# Side-chain substitutions in a nanobody against a phage protein

An arginine on a strand of the target, a phage protein, met the starting nanobody in an unusually thorough way. It paired with a binder glutamine backbone to backbone, shared a further hydrogen bond with it, and packed against it. Glutamates lay along the same strand, and a neighbouring helix offered a largely nonpolar face.

The target sequence: MVGISMRDTERNILNIFKTLFDEYTLSNQRALLEIERNHHGYLSINFLHYHDSYKTNNKLVQIHEINPDIHERIKNLIIEVLRGHRKIKKGA

The starting nanobody: QLQLVESGGGLVQAGGSLRLSCTASGFFLLMGWFRQGPGKEREFVASIIVFVSVTYYADSVKGRFTISRDNAKNTLYLQMNSLKSEDTAVYYCAAAQYVRFLLVGRQEEFKYWGKGTRVTVSS

Co-folded model of the target and the binder:
């Protein structure tokens, strides 16, 4: 158990990804869901939603580990998009 | 430097079982097993999206092999049951710091590789 530690923010991002992954696998929306660790070891979730109403037919939303204040809000936005209840607005 | 170290290979009779281990020196988002049989190209065996514990298997091993992970030991396992001679191969542990939708069985997504452990299945 000991000897490998995880940052609280890292754990939070991974928990968010688990929730989003479950929603993604049930969704009929055209979207990509990704998670990556950068060269500094910090995690980011990338969500790309496809819809004809977007100017470029897609919109990107990200959750960066280092911005914990927005984690819950952006998680909830992505869930609502995956459920077909809303679209990503400019500046989201 | 991130490292993957396999162990548990050996000689086993057909119908037998063997458990492979892979100890990682860091946290990976995707881990998996590939194998390369004599005169064959390397092929996918199984993978796991680590934190969500979602697993994928090649058709040739479904129902016989189980991938799992011990988070406390940062160790990946491959339980191999009902072994056949065609399972003879060098088995490689592989890992990635990137997960893109359902490309989790593609060799190109795995940037980190162990040296391999040999499994020989005799009749």

All structures and outcomes here were computed, so any verdict on binding describes a predicted interface that no experiment has checked. Each step made a substitution in the baseline, the best design up to that point. Positions are counted sequentially along each chain, with no antibody numbering scheme.

## V to L at position 54

Changing V to L at position 54 came out behind in the prediction. The binder's V54 had rested against F21 on the target's helix, and the leucine variant could not be placed with confidence. Leucine is also nonpolar, but it is longer and branches farther from the backbone, so the spot may have suited a more compact shape. Valine stayed.

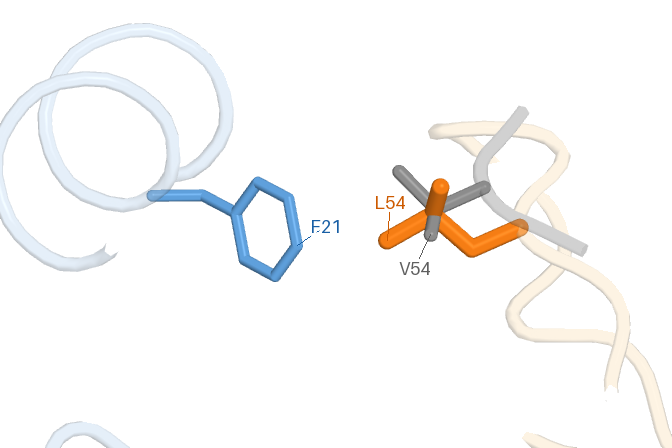
V to L at position 54 beside target F21, with the old side chain in gray, the new one in orange and the target's residues in blue. Dashes in these pictures mark polar contacts in a single prediction; the text follows the consensus of the predictions, so the two can differ.

## Q to E at position 97

With Q to E at position 97, the design came out far behind in the prediction. Q97 was the binder glutamine that hydrogen-bonded and packed with target R37, and no reliable pose emerged after its replacement. Glutamate looks like a natural partner for arginine, but it lacks the amide's hydrogen-bond donor and brings negative charge toward a strand already carrying target E34 and E36. Either could have hurt, and the baseline kept glutamine.

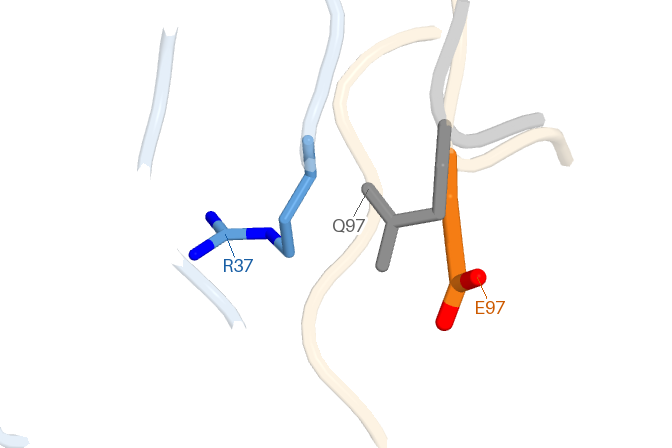
Q to E at position 97, shown with target R37.

## L to F at position 29

The next step, L to F at position 29, came out behind the baseline. The binder's L29 had nestled against I35, E36 and L43 on the target's strands, whereas the phenylalanine variant's placement was uncertain. A flat, rigid ring may have fitted this spot less well than a branched aliphatic side chain. The substitution was dropped.

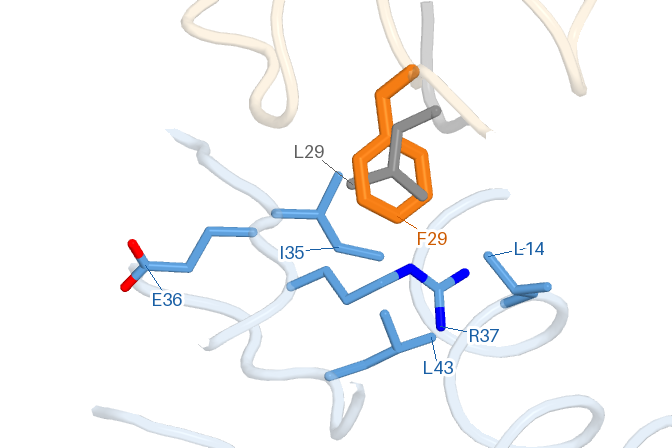
L to F at position 29 among target L14, I35, E36, R37 and L43.

## L to W at position 29

Substituting L to W at position 29 put the design far behind in the prediction. Leucine's packing against target I35, E36 and L43 gave way to a complex too uncertain to read. Tryptophan offers plenty of nonpolar surface, but its fused rings were probably too bulky here. Leucine remained.

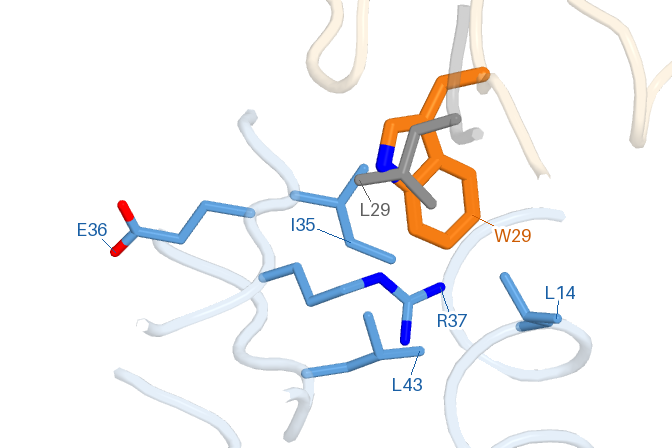
Target I35, E36 and L43 around L to W at position 29.

## L to M at position 29

The variant with L to M at position 29 came out far behind and was set aside. It had no dependable pose to compare with leucine's seat on target I35, E36 and L43. Methionine is close to leucine in volume, but it is unbranched and more flexible. That suggested the spot was sensitive to shape as well as size.

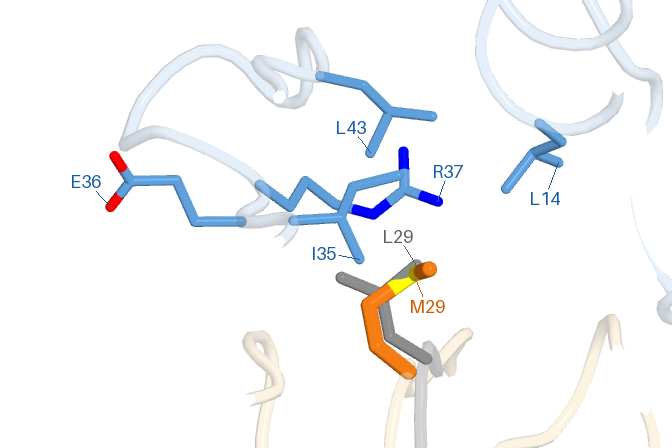
L to M at position 29, with target I35, E36 and L43 nearby.

## F to I at position 27

Changing F to I at position 27 came out about level in the prediction. Isoleucine lay against I4 in a target loop, as phenylalanine had, so an aromatic ring seemed unnecessary for that contact. Elsewhere, the binder's F51 lost touch with target N15 and K18. With no clear gain, the baseline kept F27.

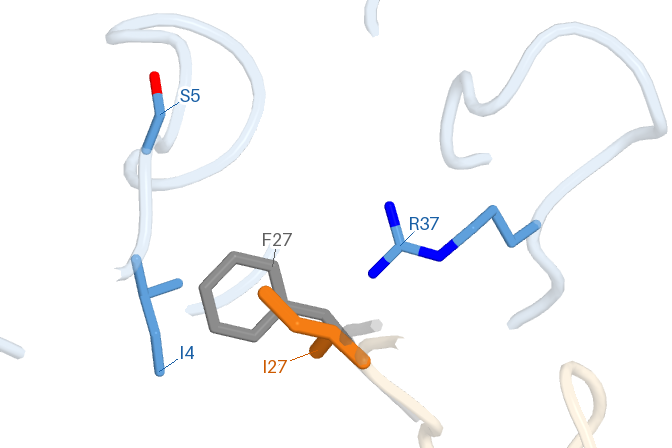
F to I at position 27 next to target I4, S5 and R37.

## F to E at position 27

The prediction placed F to E at position 27 behind the baseline. Phenylalanine had covered target I4, while the glutamate variant found no convincing arrangement on the target. A carboxylate prefers water or polar partners, which probably made it a poor match for an isoleucine side chain. The substitution was not kept.

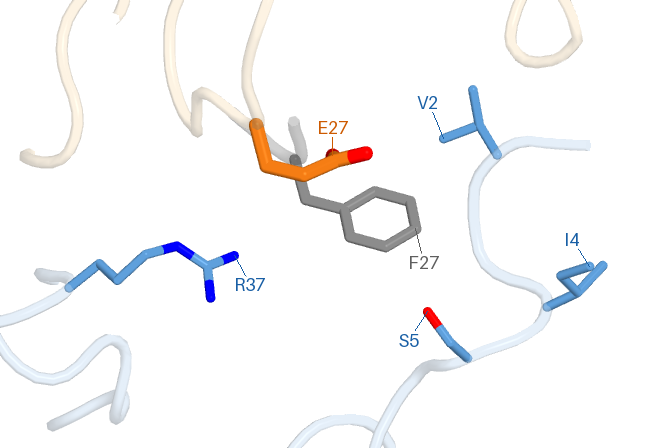
F to E at position 27 alongside target V2, I4, S5 and R37.

## F to N at position 51

After F to N at position 51, the design came out far behind. The binder's F51 had lain across L14, N15 and K18 of the target, and the new complex could not be modelled reliably. Small, polar asparagine presumably could not replace a broad ring packed against leucine and the hydrocarbon stem of lysine. Phenylalanine stayed.

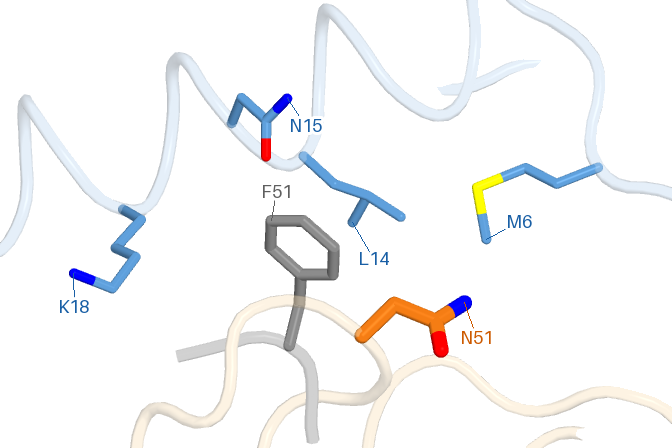
F to N at position 51, drawn with target M6, L14, N15 and K18.

## F to R at position 101

Swapping F to R at position 101 left the variant behind in the prediction. The binder's F101 had leaned on Y24 of the target's helix, but where arginine would sit remained unclear. Putting a long, charged side chain on this aromatic surface probably gave up nonpolar packing for little return. The baseline was unchanged.

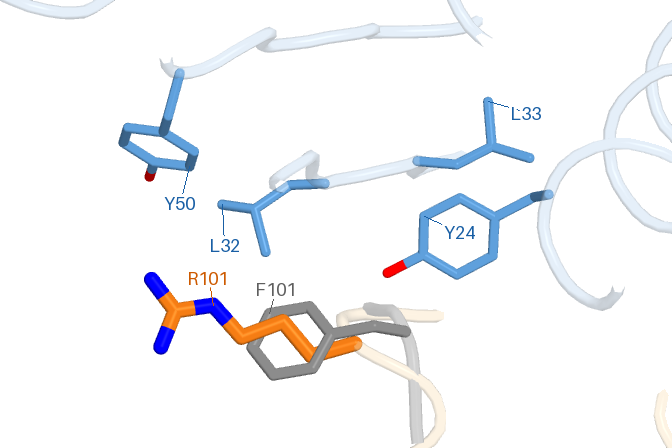
F to R at position 101 near target Y24, L32, L33 and Y50.

## L to H at position 29

The design carrying L to H at position 29 came out far behind. No trustworthy pose replaced the one in which leucine met target I35, E36 and L43. Histidine is both flat and polar, so it plausibly mismatched this patch in shape and chemistry at once. The starting design remained the baseline.

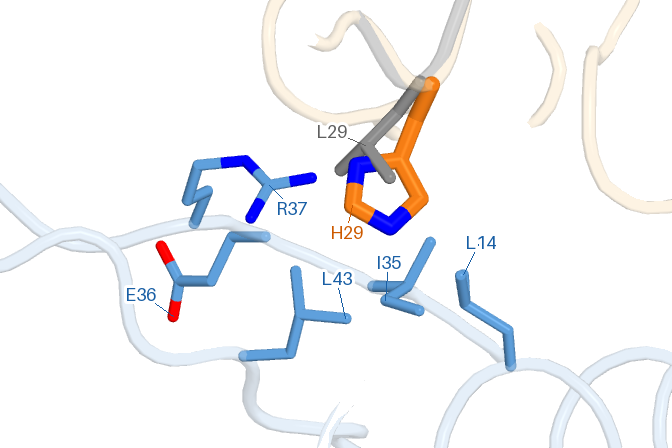
L to H at position 29, laid onto the baseline's pose beside target I35, E36 and L43.

## Y to R at position 98

Changing Y to R at position 98 came out ahead in the prediction and set a new baseline. Tyrosine had hydrogen-bonded to target E34 and packed against both E34 and E36, while arginine kept only the E36 packing. The binder's R100 also lost its salt bridge to target E34, and binder F51 lost contact with target N15 and K18.

These losses did not explain the gain. A positive charge may have suited the acidic strand, although no salt bridge from R98 appeared.

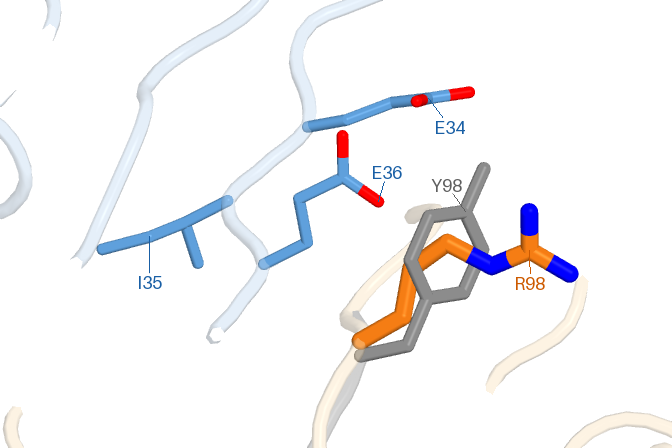
Y to R at position 98 beside target E34, I35 and E36.

## F to W at position 27

On the baseline now carrying R98, F to W at position 27 came out roughly even. Phenylalanine touched target M6 in this baseline's model, and tryptophan touched target M1 instead. Trading one methionine for another suggested a forgiving stretch of the target that accepted nonpolar side chains of different sizes. F27 was retained.

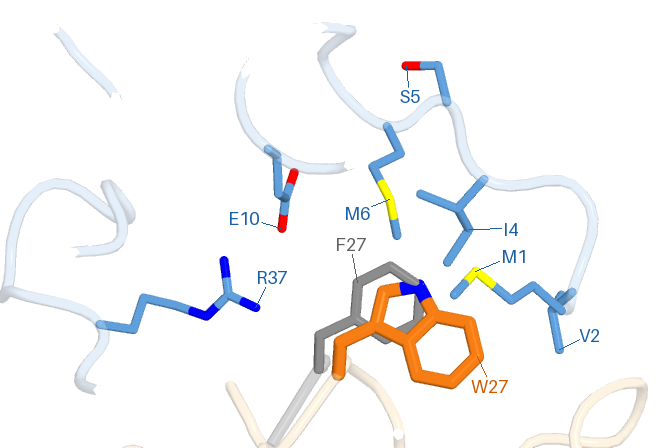
F to W at position 27 with target residues including M1, I4 and M6.

## Q to R at position 97

The prediction put Q to R at position 97 far behind. Arginine preserved the backbone pairing with target R37 and added a hydrogen bond to the backbone of target N38. However, glutamine's other hydrogen bond to R37 and its packing there disappeared, as did binder F27's contact with target M6.

Repulsion between the arginines may have contributed. Since both charges had now fared badly, the neutral amide seemed to be what suited this position, and it stayed.

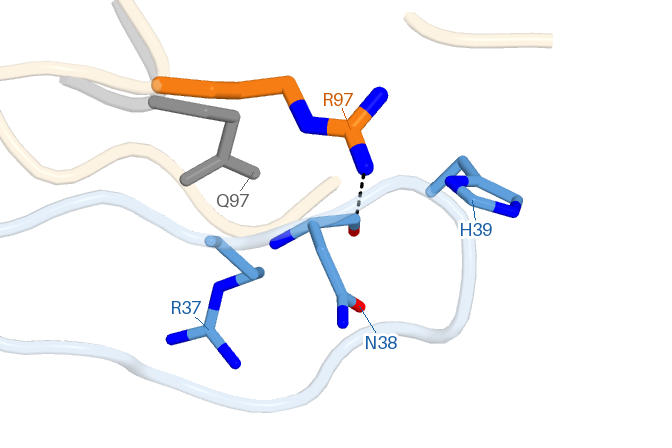
Q to R at position 97 facing target R37, N38 and H39.

## L to W at position 29, with R98 present

Repeated on the newer baseline, L to W at position 29 again came out far behind. Leucine had still been seated on target I35, E36 and L43, and tryptophan again left the pose unresolved. The binder's R98 apparently did nothing to make room for a large ring, so leucine was kept.

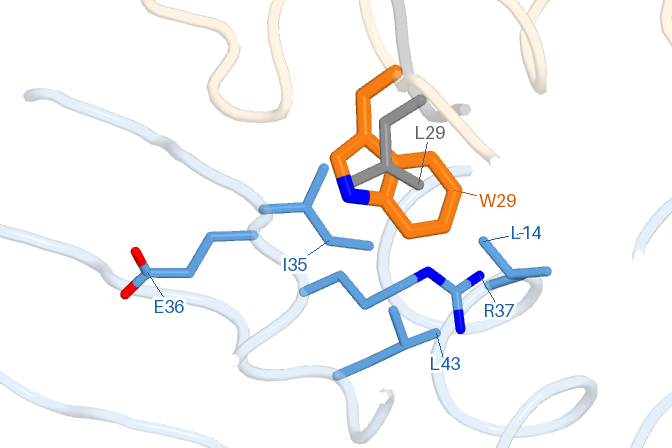
L to W at position 29 in the R98 design, among target I35, E36 and L43.

## V to L at position 52

With V to L at position 52, the design came out ahead in the prediction. Valine had touched target F17 and K18 in the baseline, and leucine kept both while also reaching F21. The binder's F51 gained packing against target F17 and I35, and its F27 shifted from target M6 to V2.

The longer side chain probably filled the space along the helix more completely. The same exchange had lost ground at position 54, a reminder that extra length helps only where it fits. L52 joined R98 in the baseline.

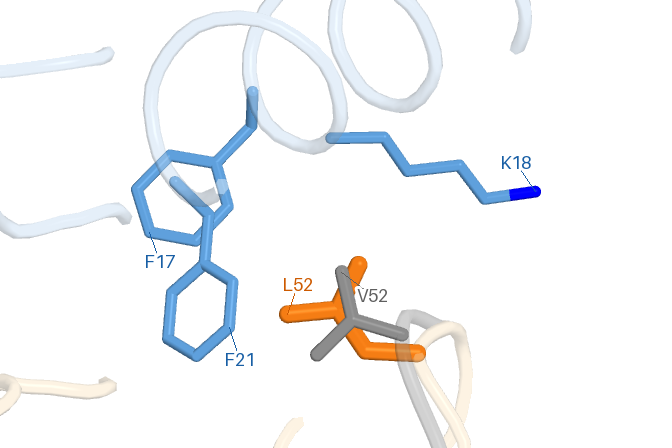
V to L at position 52 against target F17, K18 and F21.

## F to V at position 101

Substituting F to V at position 101 came out far ahead in the prediction and was carried forward. Phenylalanine had packed against target F21 and Y24 in the baseline. Valine held those contacts, added packing against target L33, and formed a backbone-to-backbone hydrogen bond with it. Meanwhile, binder F27 lost its contact with target V2.

Valine branches close to the backbone and favors extended conformations. It may have let the binder's loop settle closer and lengthen its pairing with the target's strand.

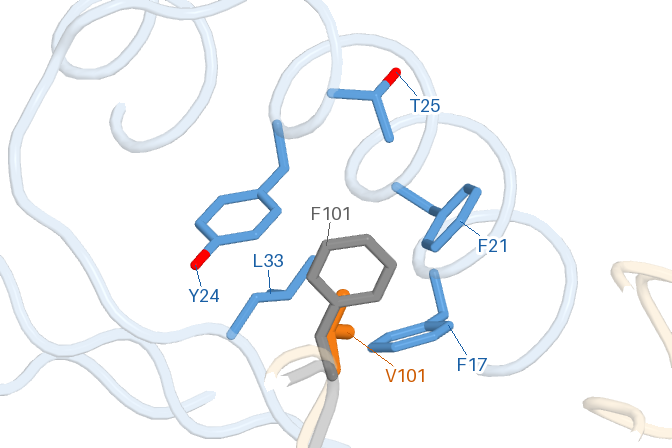
F to V at position 101 among target F17, F21, Y24, T25 and L33.

## The design with L52, R98 and V101

The best design overall combined V to L at position 52, Y to R at position 98 and F to V at position 101. It came out far ahead of the start, with a confidently predicted interface.

Its sequence: QLQLVESGGGLVQAGGSLRLSCTASGFFLLMGWFRQGPGKEREFVASIIVFLSVTYYADSVKGRFTISRDNAKNTLYLQMNSLKSEDTAVYYCAAAQRVRVLLVGRQEEFKYWGKGTRVTVSS

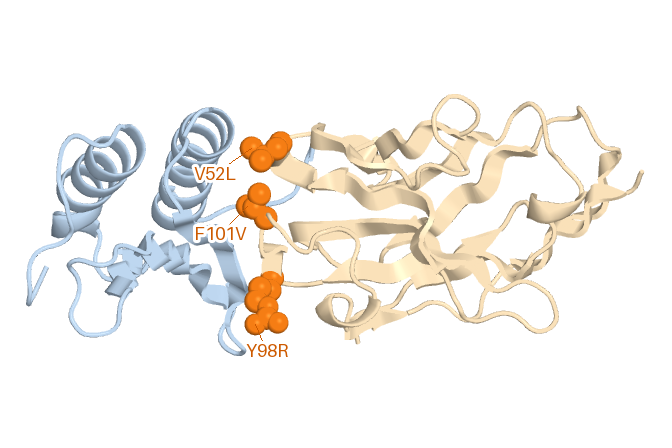
The whole final complex, with the target in pale blue, the binder in pale orange and the side chains that differ from the start as orange spheres.

## What the predictions favored

Along the target's strand, the predictions favored backbone pairing: binder Q97 with target R37, V99 with target I35, and V101 with target L33. Position 97 did best with a neutral amide, and position 101 with compact, nonpolar valine. Binder R98 and R100 lay against target E36 and E34 respectively, though the benefit of their charge remained an inference.

Against the helix, the favored side chains were nonpolar and sized to their spots. Binder F51 covered target L14 and F17 and reached I35, while binder L52 spanned target F17, K18 and F21. Binder V54 also met target F21, and binder L102 rested on target Y24 and L32. Away from the helix, position 29 preferred leucine to every alternative tried, whereas position 27 accepted phenylalanine, isoleucine or tryptophan about equally.

The predictions argued against rings or methionine at binder position 29, either charge at 97, and leucine at 54. They also disfavored trading nonpolar packing for a polar or charged side chain at 27, 51 or 101.